# Nanobody design against a ChrR-like cupin domain

The target is a ChrR-like cupin domain-containing protein from an unclassified Paraburkholderia.

Target sequence: MLIKRQTETEWIEAGVPGVQNAILWGTKQGDGGHLTRFEANARAPRHSHVGAWEQIYVVQGHLKLGGIDIRTGDTVYSQGDDEHDAVAIEETIVLVTHHGGTQPGE

Starting nanobody, numbered sequentially along the chain: QVQLVESGGGLVQAGDSLTLSCAASGRTDDIFPFGWFRQHPGKEREFVASILAYRGFKYYADSVKGRFTISRDDVKNMVYLQMNSLKPEDTAVYYCAASTDDTLSPNAEKYNYWGQGTQVTVSS

Predicted structure:
């Protein structure tokens, strides 16, 4: 059992303006979980890898994902060929869980 | 037990490019976030870049963003640091590091395994 306390949260710039990630856990097989924090109006390109599945849960805020409004308490589950942008309407924190392989650098 | 061996350091001129390599060997079955750190003469080690296997997340120190690129090849157990537009300020011993904890942290204390270092010297 792994416990990650809220006080251990480490926000690391995602390389996209206004977007940070906090890593929670992960495996070499590409399974894992992280938090993503968006400042209001931040835009992050959403990229997935073929054969991967992910779930996004909106902890707080309002995100447009491919033009679809996703708000606090909403869940998205998708397969990994989806390339829609994420745009934060307000400050937003999401929990992302990921299944499947990840290829570095792409 | 994991061993890390850096290579590819040398003397170059400002504006040049250089690629550092890190070979990982031993028990590499665990998830190993990799990082590059550097140590300037008389100073503490400082963070350069880190990379996870999980989704290929990367993190860079502000001083190297846009010039340096970290990458990994898990088939060959190699980690690379592509250094472009080198400056005299980049002169340092560069260390490859690995962690058994999931981290992109710039904090050297988060890394359990360290290489011996490779010298990079950038002349004016």
């Amino acid at each position: 059992m792994l416990i990650k306390r809220q006080t251990e949260t480490e926000w690391i710039e995602a390389g996209v303006p206004g977007v940070q990630n906090a890593i929670l856990w992960g495996t070499k097989q590409g399974d894992g979980g992280h938090l993503t924090r968006f400042e209001a109006n931040a835009r992050a390109p959403r990229h997935s890898h073929v054969g991967a599945w992910e779930q996004i849960y909106v902890v707080q805020g309002h995100l447009k994902l491919g033009g679809i409004d996703i708000r606090t308490g909403d869940t998205v589950y998708s397969q990994g060929d989806d390339e829609h942008d994420a745009v934060a309407i307000e400050e937003t924190i999401v929990l992302v869980t990921h299944h499947g392989g990840t290829q570095p650098g792409e | 037990q994991v061993q890390l061996v850096e290579s590819g350091g040398g003397l170059v001129q400002a504006g040049d490019s250089l690629t550092l390599s890190c070979a990982a060997s031993g028990r590499t079955d665990d998830i190993f976030p990799f990082g590059w750190f550097r140590q300037h003469p008389g100073k503490e080690r400082e963070f350069v870049a880190s990379i996870l296997a999980y989704r290929g997340f990367k993190y860079y120190a502000d001083s190297v963003k846009g010039r340096f690129t970290i990458s990994r090849d898990d088939v060959k157990n190699m980690v690379y640091l592509q250094m472009n537009s080198l400056k005299p300020e980049d002169t340092a011993v560069y260390y490859c590091a690995a962690s058994t904890d999931d981290t992109l942290s710039p904090n050297a204390e988060k890394y359990n395994y360290w290489g011996q270092g490779t010298q990079v010297t950038v002349s004016s």

All structures here are computer models, and every effect on binding is predicted from them rather than measured.

## CDR3 and CDR2 around target E10 and I23

If the starting nanobody is given T103S, it is predicted to bind the target less strongly. T103, in CDR3, only grazes target E10, and the serine version cannot be placed on the target with confidence. So faint a contact does not explain the loss. The starting design remains the parent sequence.

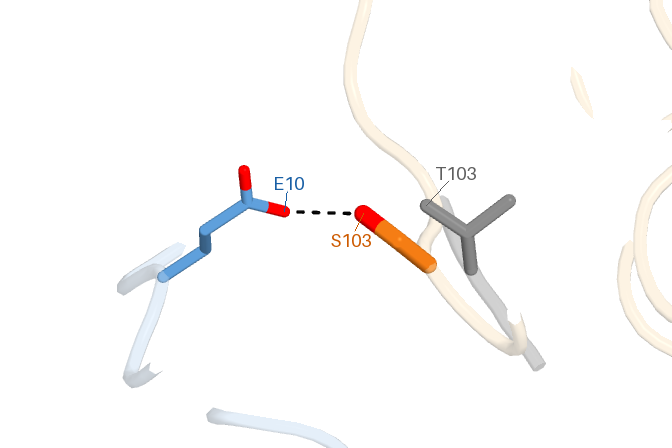
T103S near target E10, with the old side chain in gray, the new one in orange and target residues in blue. Only one of the repeated predictions is pictured each time, with dashes for its possible hydrogen bonds; only those that persist from model to model count as bonds in the text.

The combination of L52A, F57W and D102F is predicted to enhance affinity. In CDR2, A52 gives up most of the leucine's contact with target I23, while W57 keeps I23 and H34 and also reaches N21. In CDR3, D102 lay against target W25 and hydrogen-bonded to the G26 backbone; F102 trades that bond for packing against L2, W25 and G26, a surface that plausibly suits a nonpolar ring.

Elsewhere, binder Y54 gains target I23, binder D101 forms a salt bridge with target K4, and binder R72 comes close to the like-charged target K28. No mutation can take sole credit, and all three enter the parent sequence.

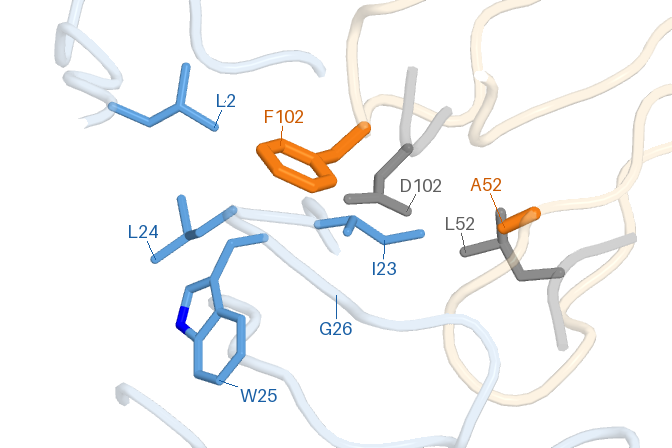
D102F and L52A with target L2, I23, L24, W25 and G26.

Following W57Y, the modelled complex is less stable. The tryptophan spans target N21, I23 and H34, whereas tyrosine reaches only I23, and binder R55 also loses its packing against target H98. The broader indole ring seems to cover this stretch better, so W57 stays.

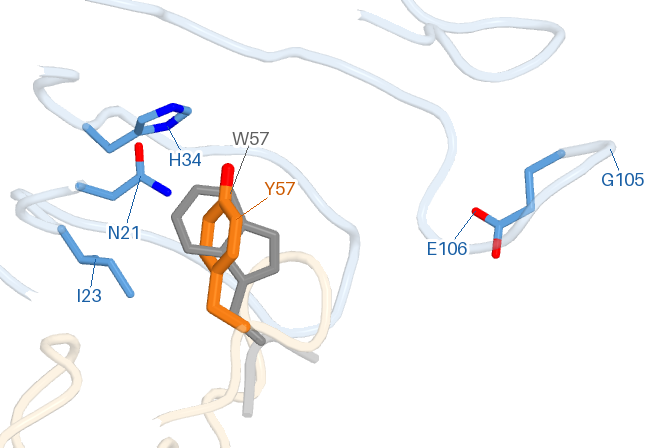
W57Y with target N21, I23 and H34.

## CDR2 and CDR3 around target H98 and W25

Swapped into the parent sequence, R55S greatly impairs predicted binding. R55, in CDR2, forms a salt bridge with target E54 and rests against H98. Serine has neither the charge nor the reach to do this, which may be why the model finds no reliable binding arrangement.

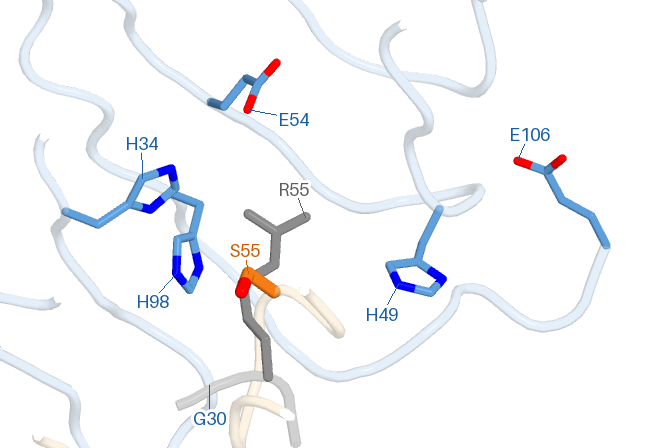
R55S with target H34, E54 and H98.

The F102I design is a roughly equivalent binder by prediction. The isoleucine leaves target L2, W25 and G26 and settles against I23. Binder F32 gains target K28 and binder Y59 gains E13, while binder A53 loses K28 and binder Y54 loses G26 and D31. These shifts may cancel out, and the parent keeps F102.

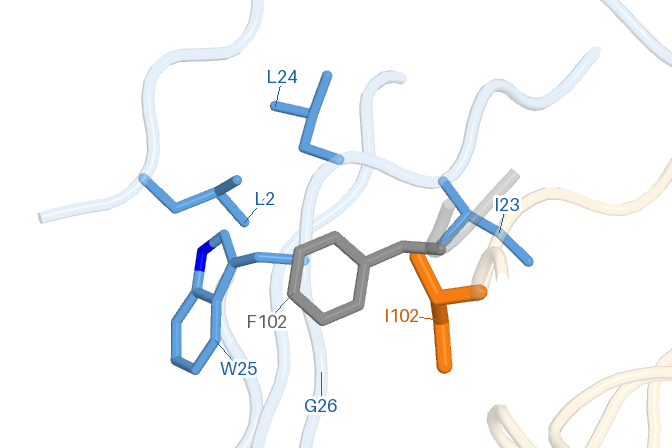
F102I with target L2, I23, W25 and G26.

With F102Y, the nanobody is expected to bind about as strongly as the parent. Tyrosine covers target L2, W25 and G26 just as phenylalanine does, and its hydroxyl adds no evident interaction. The position appears to accept different bulky side chains, and F102 again stays.

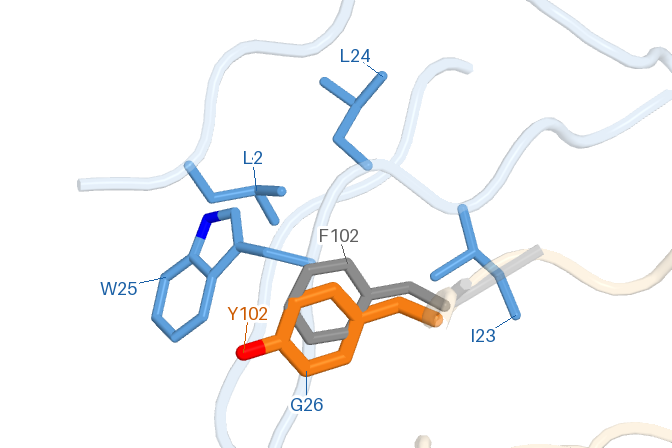
F102Y with target L2, W25 and G26.

Y54K is predicted to reduce affinity sharply. Binder Y54, in CDR2, lies against target I23, G26, D31, G32, H34 and H98 and hydrogen-bonds to H34. The lysine design has no dependable placement. A flexible, charged chain is probably a poor substitute for a flat ring on this glycine-rich surface, even with the acidic D31 nearby.

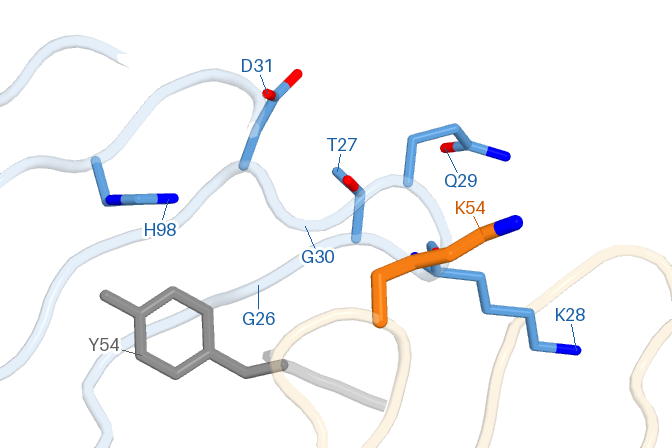
Y54K, with the variant laid onto the earlier design's pose, beside target G26, D31 and H98.

After R55G, the complex is computed to be far less stable, and its geometry is uncertain. Glycine removes the whole side chain that paired with target E54 and leaned on H98. It may also loosen CDR2, but the similar result with serine points to the missing arginine contacts as the simpler explanation.

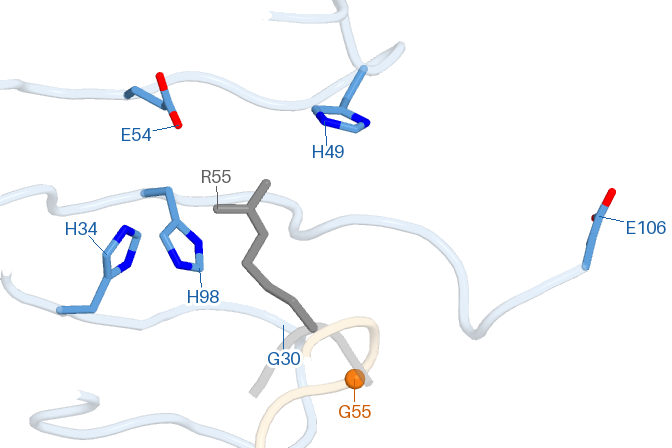
R55G with target H34, E54 and H98.

Introduced into the parent sequence, Y54V severely weakens predicted binding, and the model cannot settle on a docked position. Valine is nonpolar, but it is likely too short to stretch from target I23 to H98 as tyrosine does, and its side chain cannot hydrogen-bond to H34.

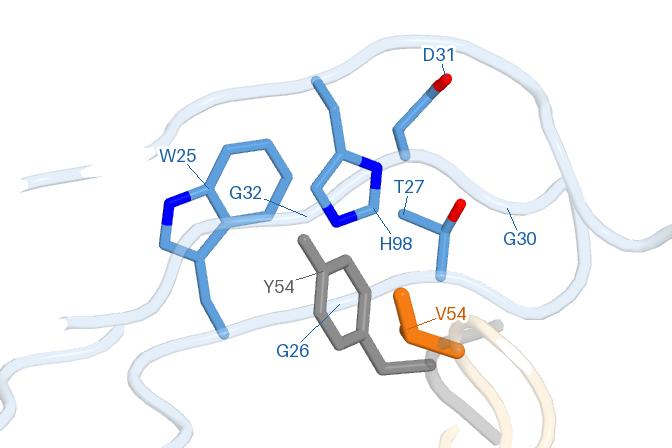
Y54V with target G26, D31, G32 and H98.

For the Y54P design, the predicted verdict is an impaired binder. Proline lacks the aromatic face and hydroxyl that tyrosine presents to the target around H34, and it constrains the loop backbone. No trustworthy complex emerges, so contacts cannot show why the drop is smaller than with lysine or valine.

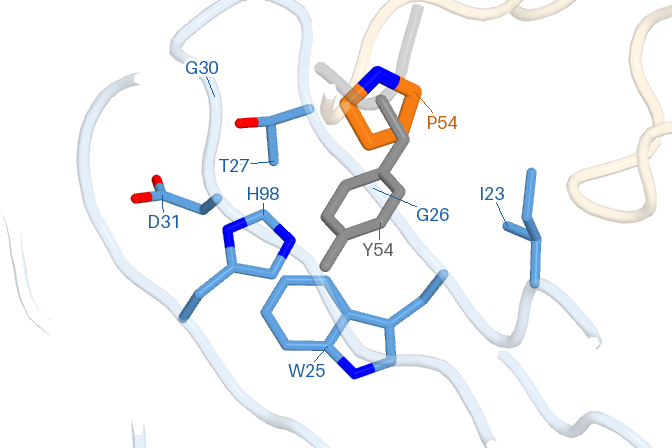
Y54P with target I23, G26, D31 and H98.

If the parent carries Y54F, it is predicted to bind far less strongly. Phenylalanine keeps the ring and removes only the hydroxyl, yet this design also lacks a convincing placement. That suggests the hydrogen bond to target H34 matters along with the packing. Y54 is retained.

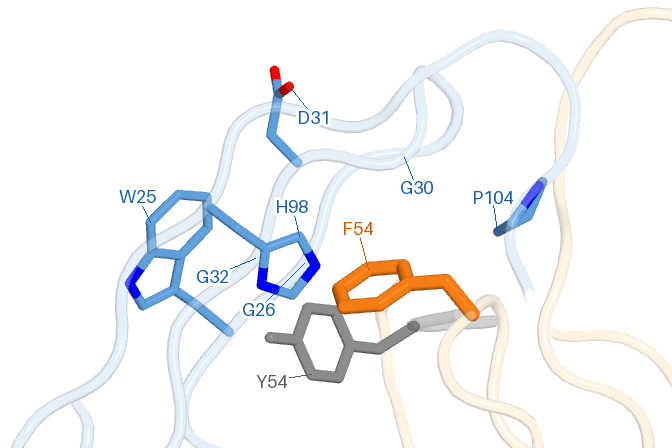
Y54F with target G26, D31, G32 and H98.

## CDR3 and CDR2 at the target's N-terminal residues and E54

T103S, now made in the parent carrying A52, W57 and F102, is predicted to enhance affinity. Here T103 hydrogen-bonds to target K4 and sits against E10, while serine only brushes K4, E10 and I23. Binder Y54 gains contact with target G33.

The serine's own contacts do not explain the gain, though a smaller side chain may let the neighboring loops seat better. The same mutation was unfavorable in the starting design, so its effect appears to depend on the surrounding residues. S103 joins the parent sequence.

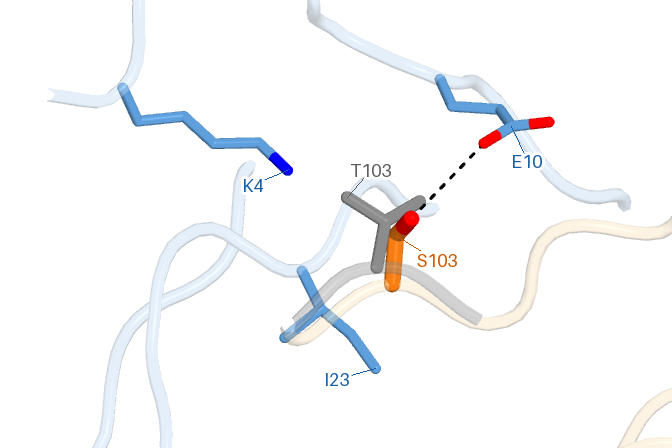
T103S with target K4, E10 and I23.

Following R55L, Y59W and F102W together, the modelled complex is much less stable. L55 loses the salt bridge to target E54 and only skims G30, H98 and Q103 to G105. W59, in CDR2, meets target I12 as the tyrosine did. W102 keeps target L2, W25 and G26 and adds a hydrogen bond to the G26 backbone, but loses the L24 contact that F102 makes in this parent. Binder L104 gains target I12, and binder Y54 loses G33.

The earlier designs at position 55 make the missing arginine the likeliest cause, although this design cannot separate the mutations. None is kept.

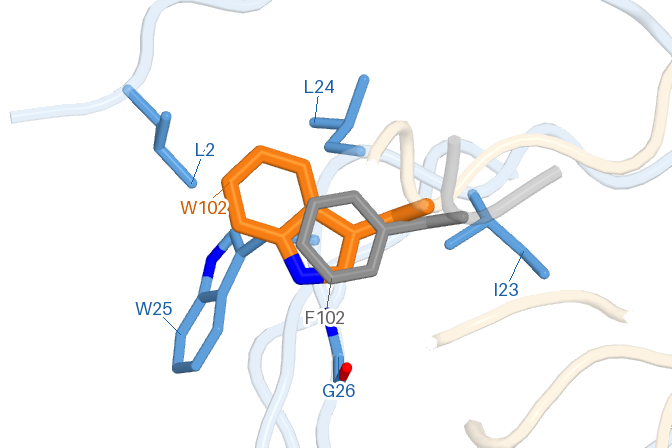
F102W with target L2, L24, W25 and G26.

Swapped into the parent sequence, D101G boosts predicted binding. D101, in CDR3, forms a salt bridge with target K4, while glycine makes no lasting contact at all. Other binder residues gain packing: F32 against target K28, F102 against I23 and L104 against I12. Glycine may free the loop to lay its hydrophobic side chains on the target, outweighing the lost charge pair. G101 is carried forward.

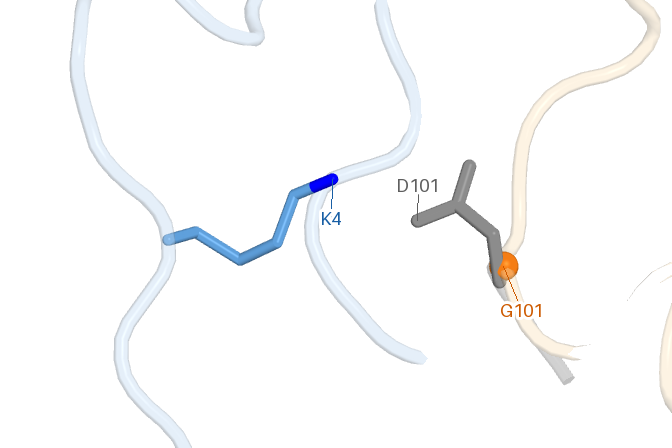
D101G with target K4.

The R55D design is predicted to be a severely impaired binder. In this parent, R55 pairs with target E54 and both packs against and hydrogen-bonds to H98. Aspartate is too short to reproduce these contacts and would bring a negative charge toward E54. The model gives it no credible bound position, and R55 stays.

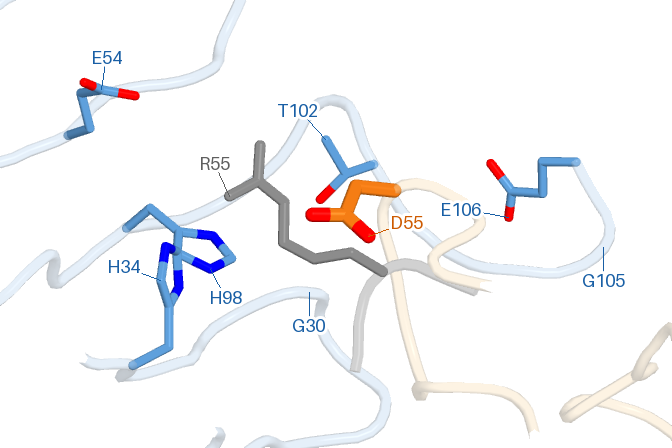
R55D with target H34, E54 and H98.

With L104S, the nanobody is expected to bind much less strongly. L104, in CDR3, nestles against target I12 and I23, whereas serine makes only glancing contact with E10 and I12. Binder S103 also loses the hydrogen bond to target E10 that it has in this parent, binder A53 loses K28, and binder Y54 loses D31. The leucine probably provides a hydrophobic anchor that steadies the wider interface, and it is retained.

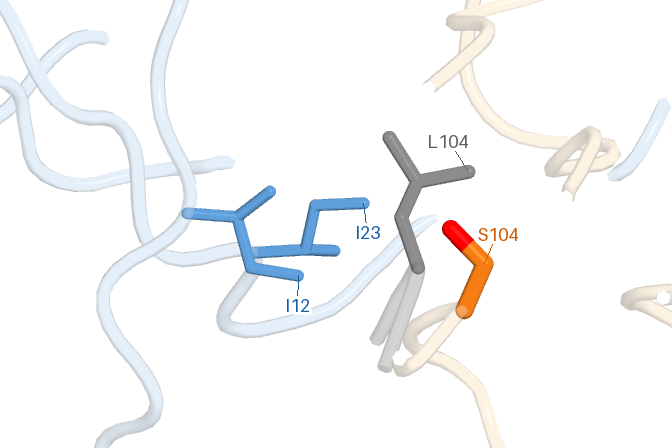
L104S with target I12 and I23.

## What the target wants from a binder

The best design carries L52A, F57W, D101G, D102F and T103S. It is predicted to bind far better than the starting nanobody, with moderate confidence in the modelled interface.

Final sequence: QVQLVESGGGLVQAGDSLTLSCAASGRTDDIFPFGWFRQHPGKEREFVASIAAYRGWKYYADSVKGRFTISRDDVKNMVYLQMNSLKPEDTAVYYCAASTGFSLSPNAEKYNYWGQGTQVTVSS

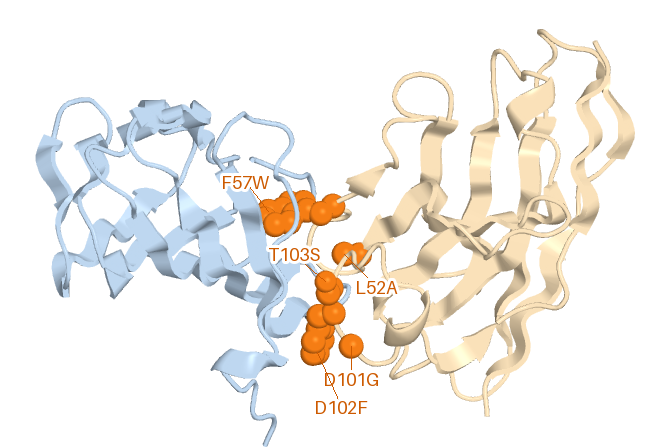
The whole final complex, with the target in pale blue, the binder in pale orange and side chains that differ from the start as orange spheres.

In CDR2, the predictions favor tyrosine at 54, with its ring against target G26, D31 to G33 and H98 and a hydrogen bond to H34. They favor arginine at 55, to reach target E54 and H98. At 57 they prefer tryptophan to tyrosine for covering target N21, I23 and H34.

In CDR3, they favor leucine at 104 against target I12 and I23. Position 102 takes a bulky, largely nonpolar side chain near target I23 and W25, with phenylalanine, tyrosine and isoleucine faring alike. Small residues suit 101 and 103, though serine at 103 helps only in the altered background.

Around this core, binder S103 and S105 hydrogen-bond to target E10, and binder Y59 rests on target I12. Target K28 is held by backbone hydrogen bonds with binder T28 and I31 and by packing from binder F32, A53 and framework D74. Most of these outer contacts are untested by mutation.

The predictions argue against replacing binder Y54, even with phenylalanine, against a short or acidic residue at 55, and against a small polar one at 104. They also give no reason to preserve the salt bridge to target K4 at the expense of hydrophobic packing by CDR3.